# Substitutions in a minibinder against a Planctomycetia DUF309 domain-containing protein

Target sequence: MTTPPRYLPSMPLPPYTYVPGRTPHPIRDPAGHMYGKHEQSAELDIENWQRCDQYLFGIDLFNHGYYWEAHEAWESLWHAAERTGPIADFLKGLIKLAAAGVKTREGSKVGRVRHSVRSAALLHQASIALSLTEESRLMGLNPLQIAYLAEHAGREAMPHGGENAIERVFDFQLTPGGD

Starting binder, 75 residues: MRRDFESLEEFAEFAIRRLEESGLLSESQVKSYARFLRFAAKNMEDDFEILLSFFRSLLRAIRASSPEAREFFAQ

Predicted complex (target, then binder):
């Protein structure tokens, strides 16, 4: 798979992705790539998702193997969605998919599977609540397709080359688009 | 949990039959939920309560989608 496209190309990718026990903690460690940085509240505008930096950067981070950082970016949006309702469920579904990536980097098959199940459940839940189909897009993504991909990720064997901190652990990427 | 289910897989097949019998979901939706429930049941055998929590959340979303679904799954 070639280098995934960037959806927020103005924001540089971090120098590493967090892997507990193998890298500095991004926020708590003085050597962390987020140490001392000022965090701002995320703003969510569902209809203008193309202008939602945390959403797009989270996609860039996920597609490039920065699963912990993608989790953090989307977590701030999930709070902005007030943590309830179908949009919040959709965002939490993406967050759980990123968490499966984190667990895969940690070498945890159990963690990969559990978070993949949670991701798929939330994506199905959001799709029902919004009456989405397999052709529907929500914030440029296809939630039912992603649910299928999360289930697939949970069924597959653990990847072999997990020593590279930025190596992707999924055989797919998120491609927002369509409007 | 109910004593009628000897395994998570048995529970999943029961849930799938309920979704099919409702007639309130499209064929595509039923297929998607069946795939998910079977996957979850096969891979979360030590987490029965977690699977139930996910199923209850899915049922809640289905019940909220229409009055007919709310009535059918209230039982």

The site was a largely helical surface where target Val117, Ala120, Ala121, His124, Gln125 and Ile128 lay alongside charged Arg114, Arg118, Glu151 and Arg155. The binder engaged it through helices 2 and 3 and their connecting loop. All structures and effects on binding were computed, not measured. Each step modified the working design, meaning the best so far, and only improvements were carried forward.

## Leu58Ile

For Leu58Ile, the predicted binding verdict was neutral. In binder helix 3, leucine had rested against target His124 and Gln125, whereas isoleucine only grazed target Ile128. A new hydrogen bond from binder Ser32 to target Tyr148 may have offset the lost packing.

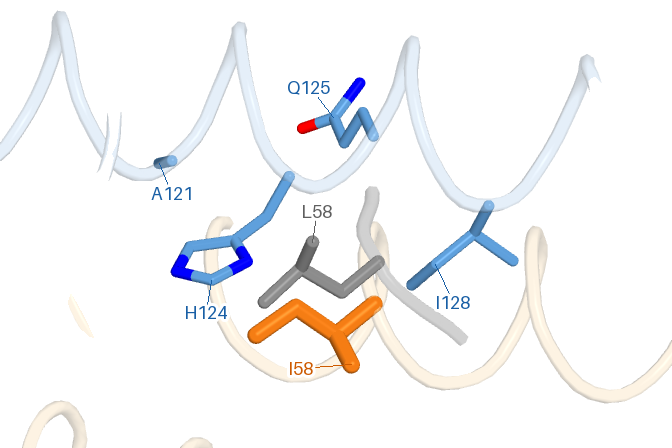
Leu58Ile, with the old side chain gray, the new one orange, and target Ala121, His124, Gln125 and Ile128 blue. These views use one predicted model apiece and draw its polar contacts as dashes; some don't hold up in repeat predictions, and the text doesn't count them.

## Asp47Asn

The modelled affinity class for Asp47Asn was unaltered. Neutralizing this loop residue removed its salt bridge to target Arg114, but neighboring binder Asp46 took over the pairing, probably compensating.

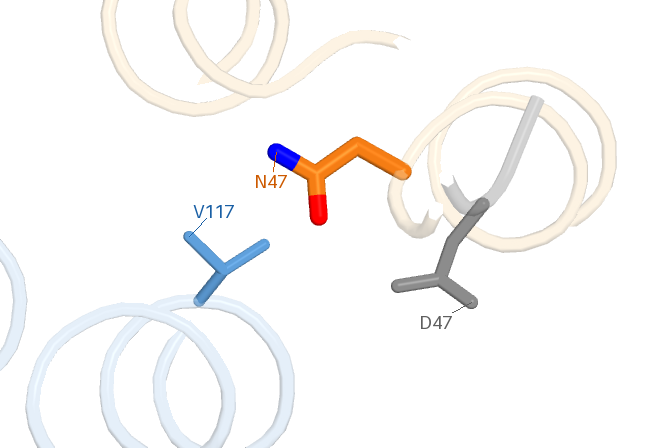
Asp47Asn near target Val117, with the old binder overlaid on the new pose.

## Phe54Glu

Against the working design, the Phe54Glu variant won on predicted affinity and was kept. Glutamate preserved this helix 3 position's packing against target Arg118 and Ala121 and added a salt bridge to the arginine. An acid able to contact both the arginine's stem and its charged tip apparently suited this spot better than an aromatic ring.

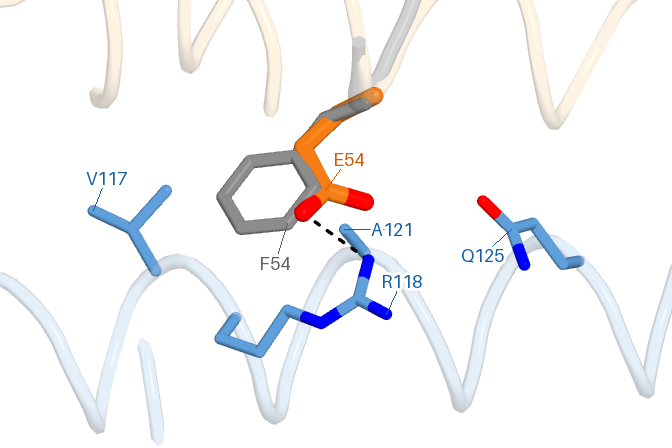
Phe54Glu with target Val117, Arg118, Ala121 and Gln125.

## Ser28Ala/Ser57Gly

Ser28Ala/Ser57Gly on the binder brought computed binding down. Before and after, position 28 in helix 2 only brushed target Glu134, as did position 57 in helix 3 with target Gln125. The contacts did not explain the loss. Glycine may have destabilized its helix, but neither substitution was tested alone.

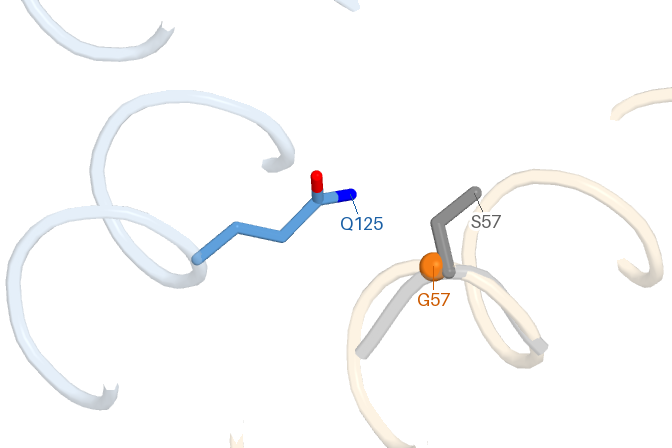
Ser57Gly beside target Gln125.

## Leu25Val

For Leu25Val, the predicted verdict was strongly unfavorable. Leucine had reached from a binder loop to target Ile128; with valine, the binder could not be placed reliably. The shorter side chain may have left a hydrophobic gap.

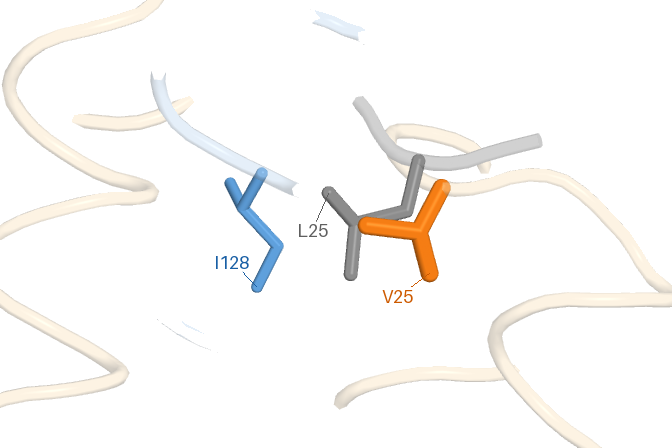
Leu25Val beside target Ile128.

## Ile50Glu/Ser57Ile

Modelled affinity for Ile50Glu/Ser57Ile was compromised. In helix 3, Ile57 gained packing against target Gln125, while Glu50 remained in marginal contact with target Arg114 and formed no salt bridge. Losing a hydrophobic side chain at position 50 may have outweighed the new contact, although the two effects were not separated.

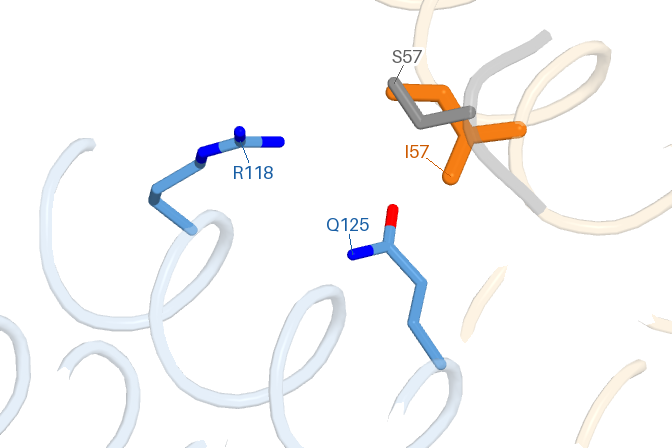
Ser57Ile with target Arg118 and Gln125.

## Ile62Tyr

Against the working design, Ile62Tyr lost heavily on predicted affinity. This helix 3 isoleucine had only skimmed target Ile128, yet tyrosine left no dependable binding mode. The larger, more polar ring may have disturbed the binder's own packing.

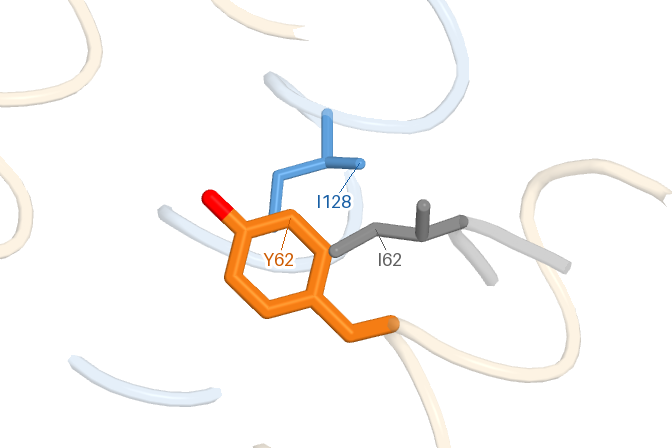
Ile62Tyr beside target Ile128.

## Ala61Met/Ser65Arg

Ala61Met/Ser65Arg moved computed binding up, and both were retained. Neither helix 3 position had previously held a steady target contact. Met61 now lay against target Ile128 and Ala129, and Arg65 hydrogen-bonded to the backbone of Ile128. The longer side chains plausibly extended the interface, though their separate shares were unknown.

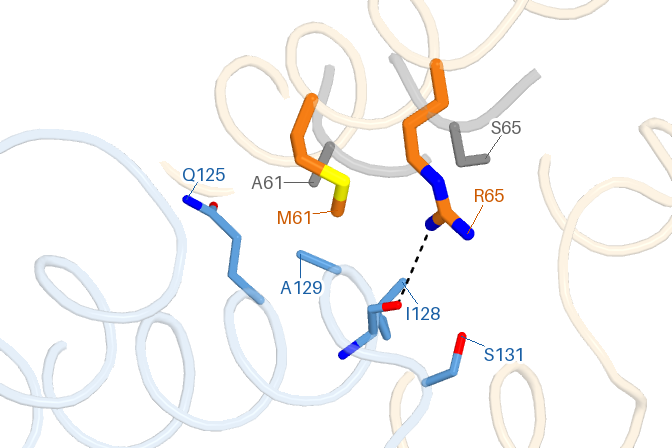
Ala61Met/Ser65Arg with target Gln125, Ile128, Ala129 and Ser131.

## Tyr33Phe/Leu58Ala

For Tyr33Phe/Leu58Ala, the predicted verdict was strongly unfavorable. Tyr33 in helix 2 had leaned on target His124, and Leu58 had shared a backbone hydrogen bond with target Gln125. The variant had no reliable placement, which could reflect the missing hydroxyl, the lost leucine bulk or both.

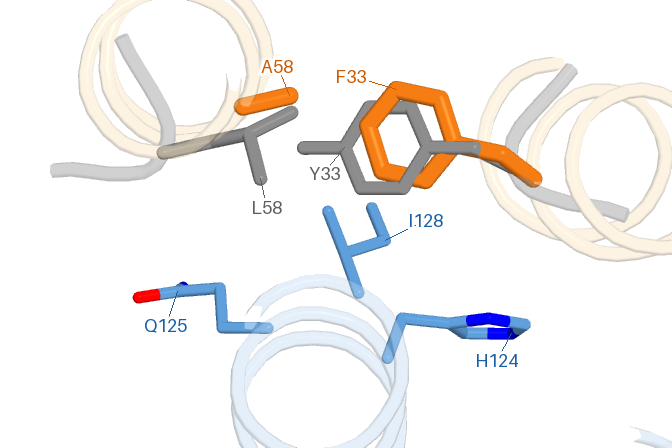
Tyr33Phe/Leu58Ala with target His124, Gln125 and Ile128.

## Ser57Arg

Modelled affinity for Ser57Arg was improved, and the substitution was kept. Serine had scarcely reached target Gln125. Arginine packed against it, hydrogen-bonded to it and formed a salt bridge with target Asp89. Its length and charged tip probably supplied what glycine and isoleucine could not.

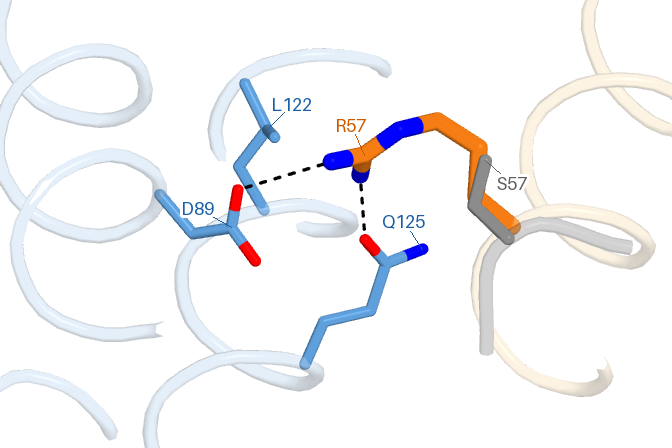
Ser57Arg with target Asp89, Leu122 and Gln125.

## Asn43His

Against the working design, Asn43His tied on predicted affinity. At the end of helix 2, faint contacts with target Val113, Gly154 and Arg155 gave way to packing against Arg155, apparently an even exchange.

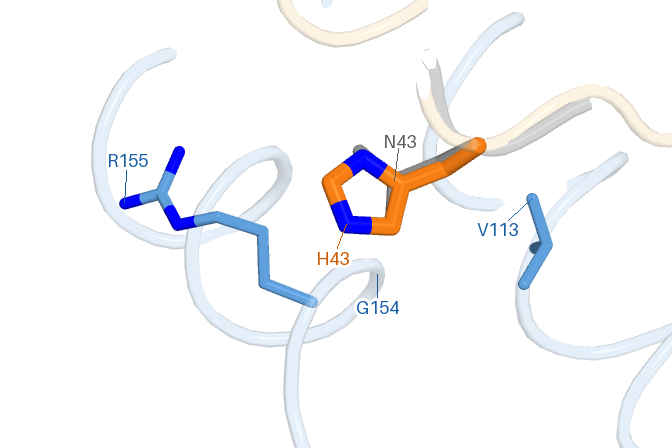
Asn43His with target Val113, Gly154 and Arg155.

## Asp47Gln

Asp47Gln sent computed binding down. The loop residue traded its salt bridge with target Arg114 for packing against target Val113, and binder Phe39 and Ala40 lost their hold on target Val117. Unlike with asparagine, no replacement bridge to Arg114 appeared. These losses seemingly outweighed new contacts elsewhere.

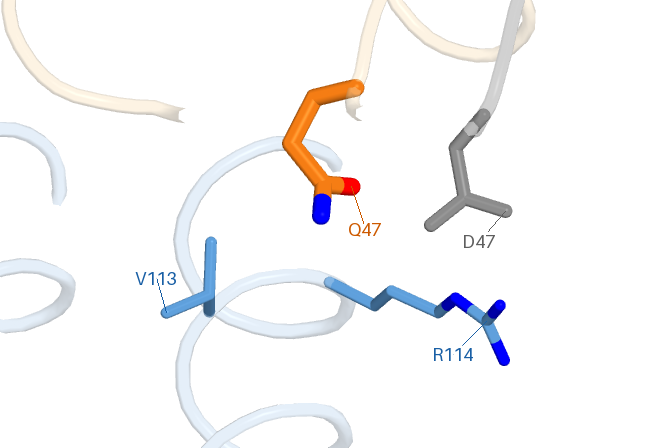
Asp47Gln with target Val113 and Arg114.

## Arg35Tyr/Ile50Asp

For Arg35Tyr/Ile50Asp, the predicted verdict was strongly unfavorable. In helix 2, tyrosine rested on target Arg155 but could not replace the salt bridge to target Glu151. Ile50 had by now been lying against target Arg114 and Arg118, whereas aspartate made no lasting contact despite its complementary charge. The binder also shifted, and either substitution could have been responsible.

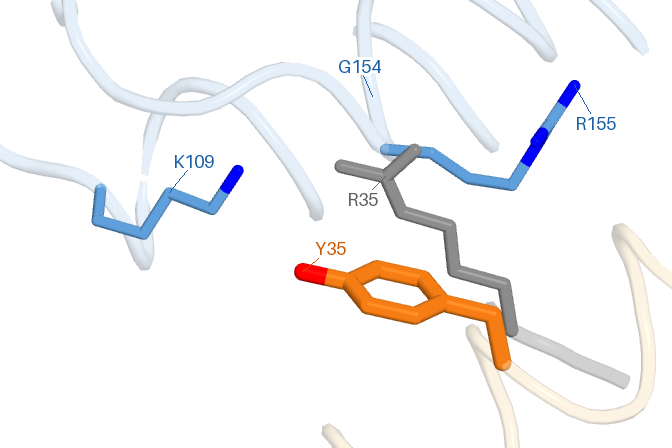
Arg35Tyr with target Lys109, Gly154 and Arg155, the old binder overlaid on the new pose.

## Ser32Val

Modelled affinity for Ser32Val was compromised. This helix 2 position lost its hydrogen bond to target Tyr148, and valine only grazed target His124, Glu134 and Leu144. Besides lacking a hydroxyl, valine is bulkier and β-branched, which may have suited this helical site poorly.

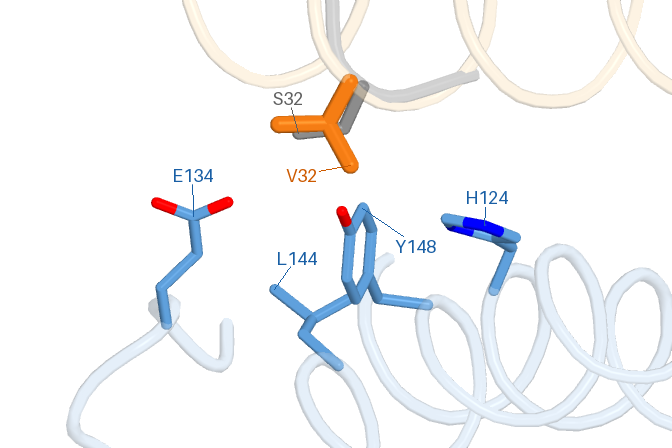
Ser32Val with target His124, Glu134, Leu144 and Tyr148.

## Gln29Val

Against the working design, Gln29Val lost on predicted affinity. Valine in helix 2 met target Ile128 more closely than glutamine had, but binder Ser32 lost its bond to target Tyr148 and binder Ile50 its packing against target Arg114. The local gain may have come at the expense of the wider fit.

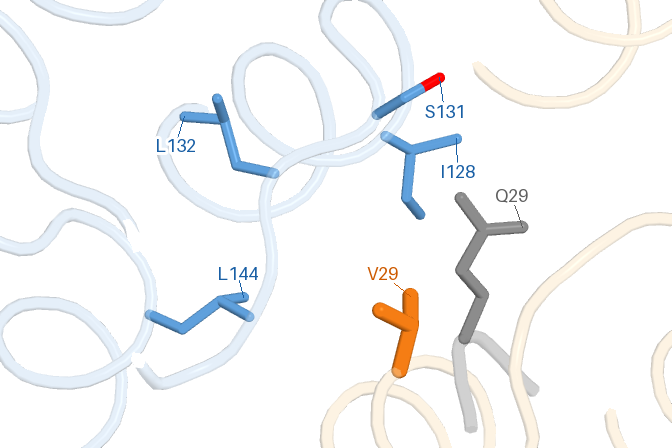
Gln29Val with target Ile128, Ser131, Leu132 and Leu144.

## Leu58Pro

Leu58Pro drove computed binding far down. Proline still contacted target Gln125, but binder Ser32, Ala40 and Ile50 lost interactions with target Tyr148, Val117 and Arg114, respectively. Lacking a backbone amide hydrogen, proline probably distorted helix 3.

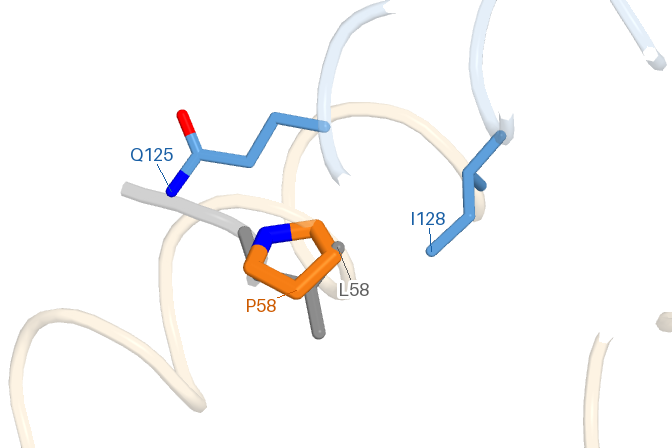
Leu58Pro with target Gln125 and Ile128.

## Phe14Trp/Ser32Ala

For Phe14Trp/Ser32Ala, the predicted verdict was favorable, and both were kept. Position 14 in helix 1 made no steady target contact with either ring. Ala32 gave up the hydrogen bond to target Tyr148 and only brushed that residue and target His124 and Leu144, so the bond was dispensable here. The contacts did not explain the gain; alanine's helix preference or better internal packing by tryptophan might have contributed.

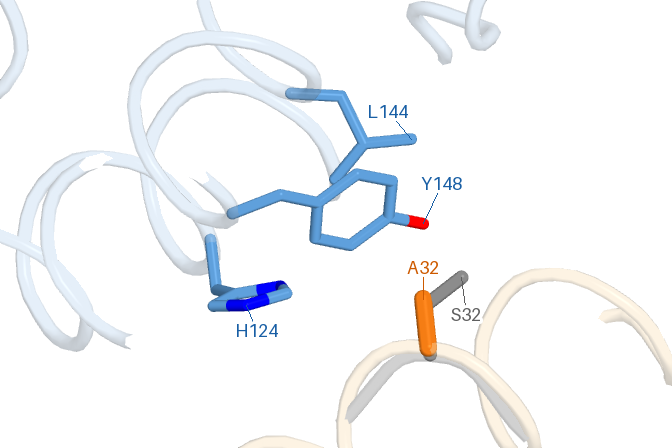
Ser32Ala with target His124, Leu144 and Tyr148.

## The final design and what the predictions favor

The best design combined Phe14Trp/Ser32Ala/Phe54Glu/Ser57Arg/Ala61Met/Ser65Arg. It was predicted to bind far better than the start, with a confidently modelled interface.

Final sequence: MRRDFESLEEFAEWAIRRLEESGLLSESQVKAYARFLRFAAKNMEDDFEILLSEFRRLLRMIRARSPEAREFFAQ

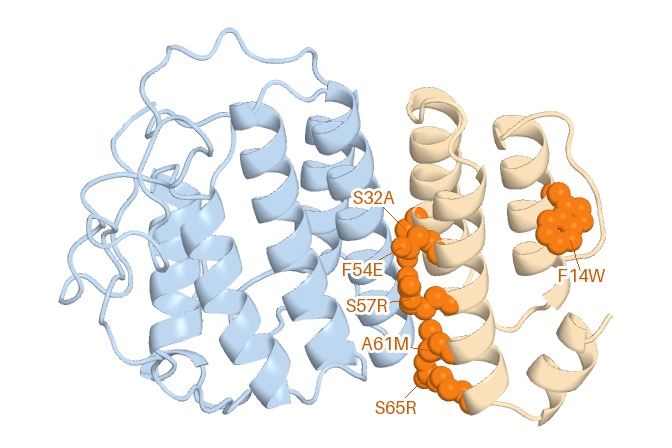
The final complex, with the target pale blue, the binder pale orange and the substituted side chains as orange spheres.

The predictions favored an aromatic face on binder helix 2, with Tyr33, Phe36 and Phe39 covering the target helix from Val117 to His124. Hydrophobic side chains surrounded it: binder Ala40 and Met44 on target Val117, binder Leu25 and Met61 on target Ile128, and binder Ile50 along target Arg114 and Arg118.

Around this packing, they favored complementary charges, with binder Arg35 facing target Glu151 and binder Asp47 facing target Arg114. Helix 3 did best with long polar side chains: glutamate at 54, arginine at 57 and, alongside Met61, arginine at 65 reaching the target backbone. The salt bridges first made by Glu54 and Arg57 were not evident in the final model, although their packing against target Ala121 and Gln125 remained.

The predictions disfavored shortening binder Leu25, tyrosine at 62, proline at 58, valine at 29 or 32, and glutamine at 47. Acids at 50, glycine at 57 and Tyr33Phe/Leu58Ala also appeared best avoided, on the evidence of paired substitutions only.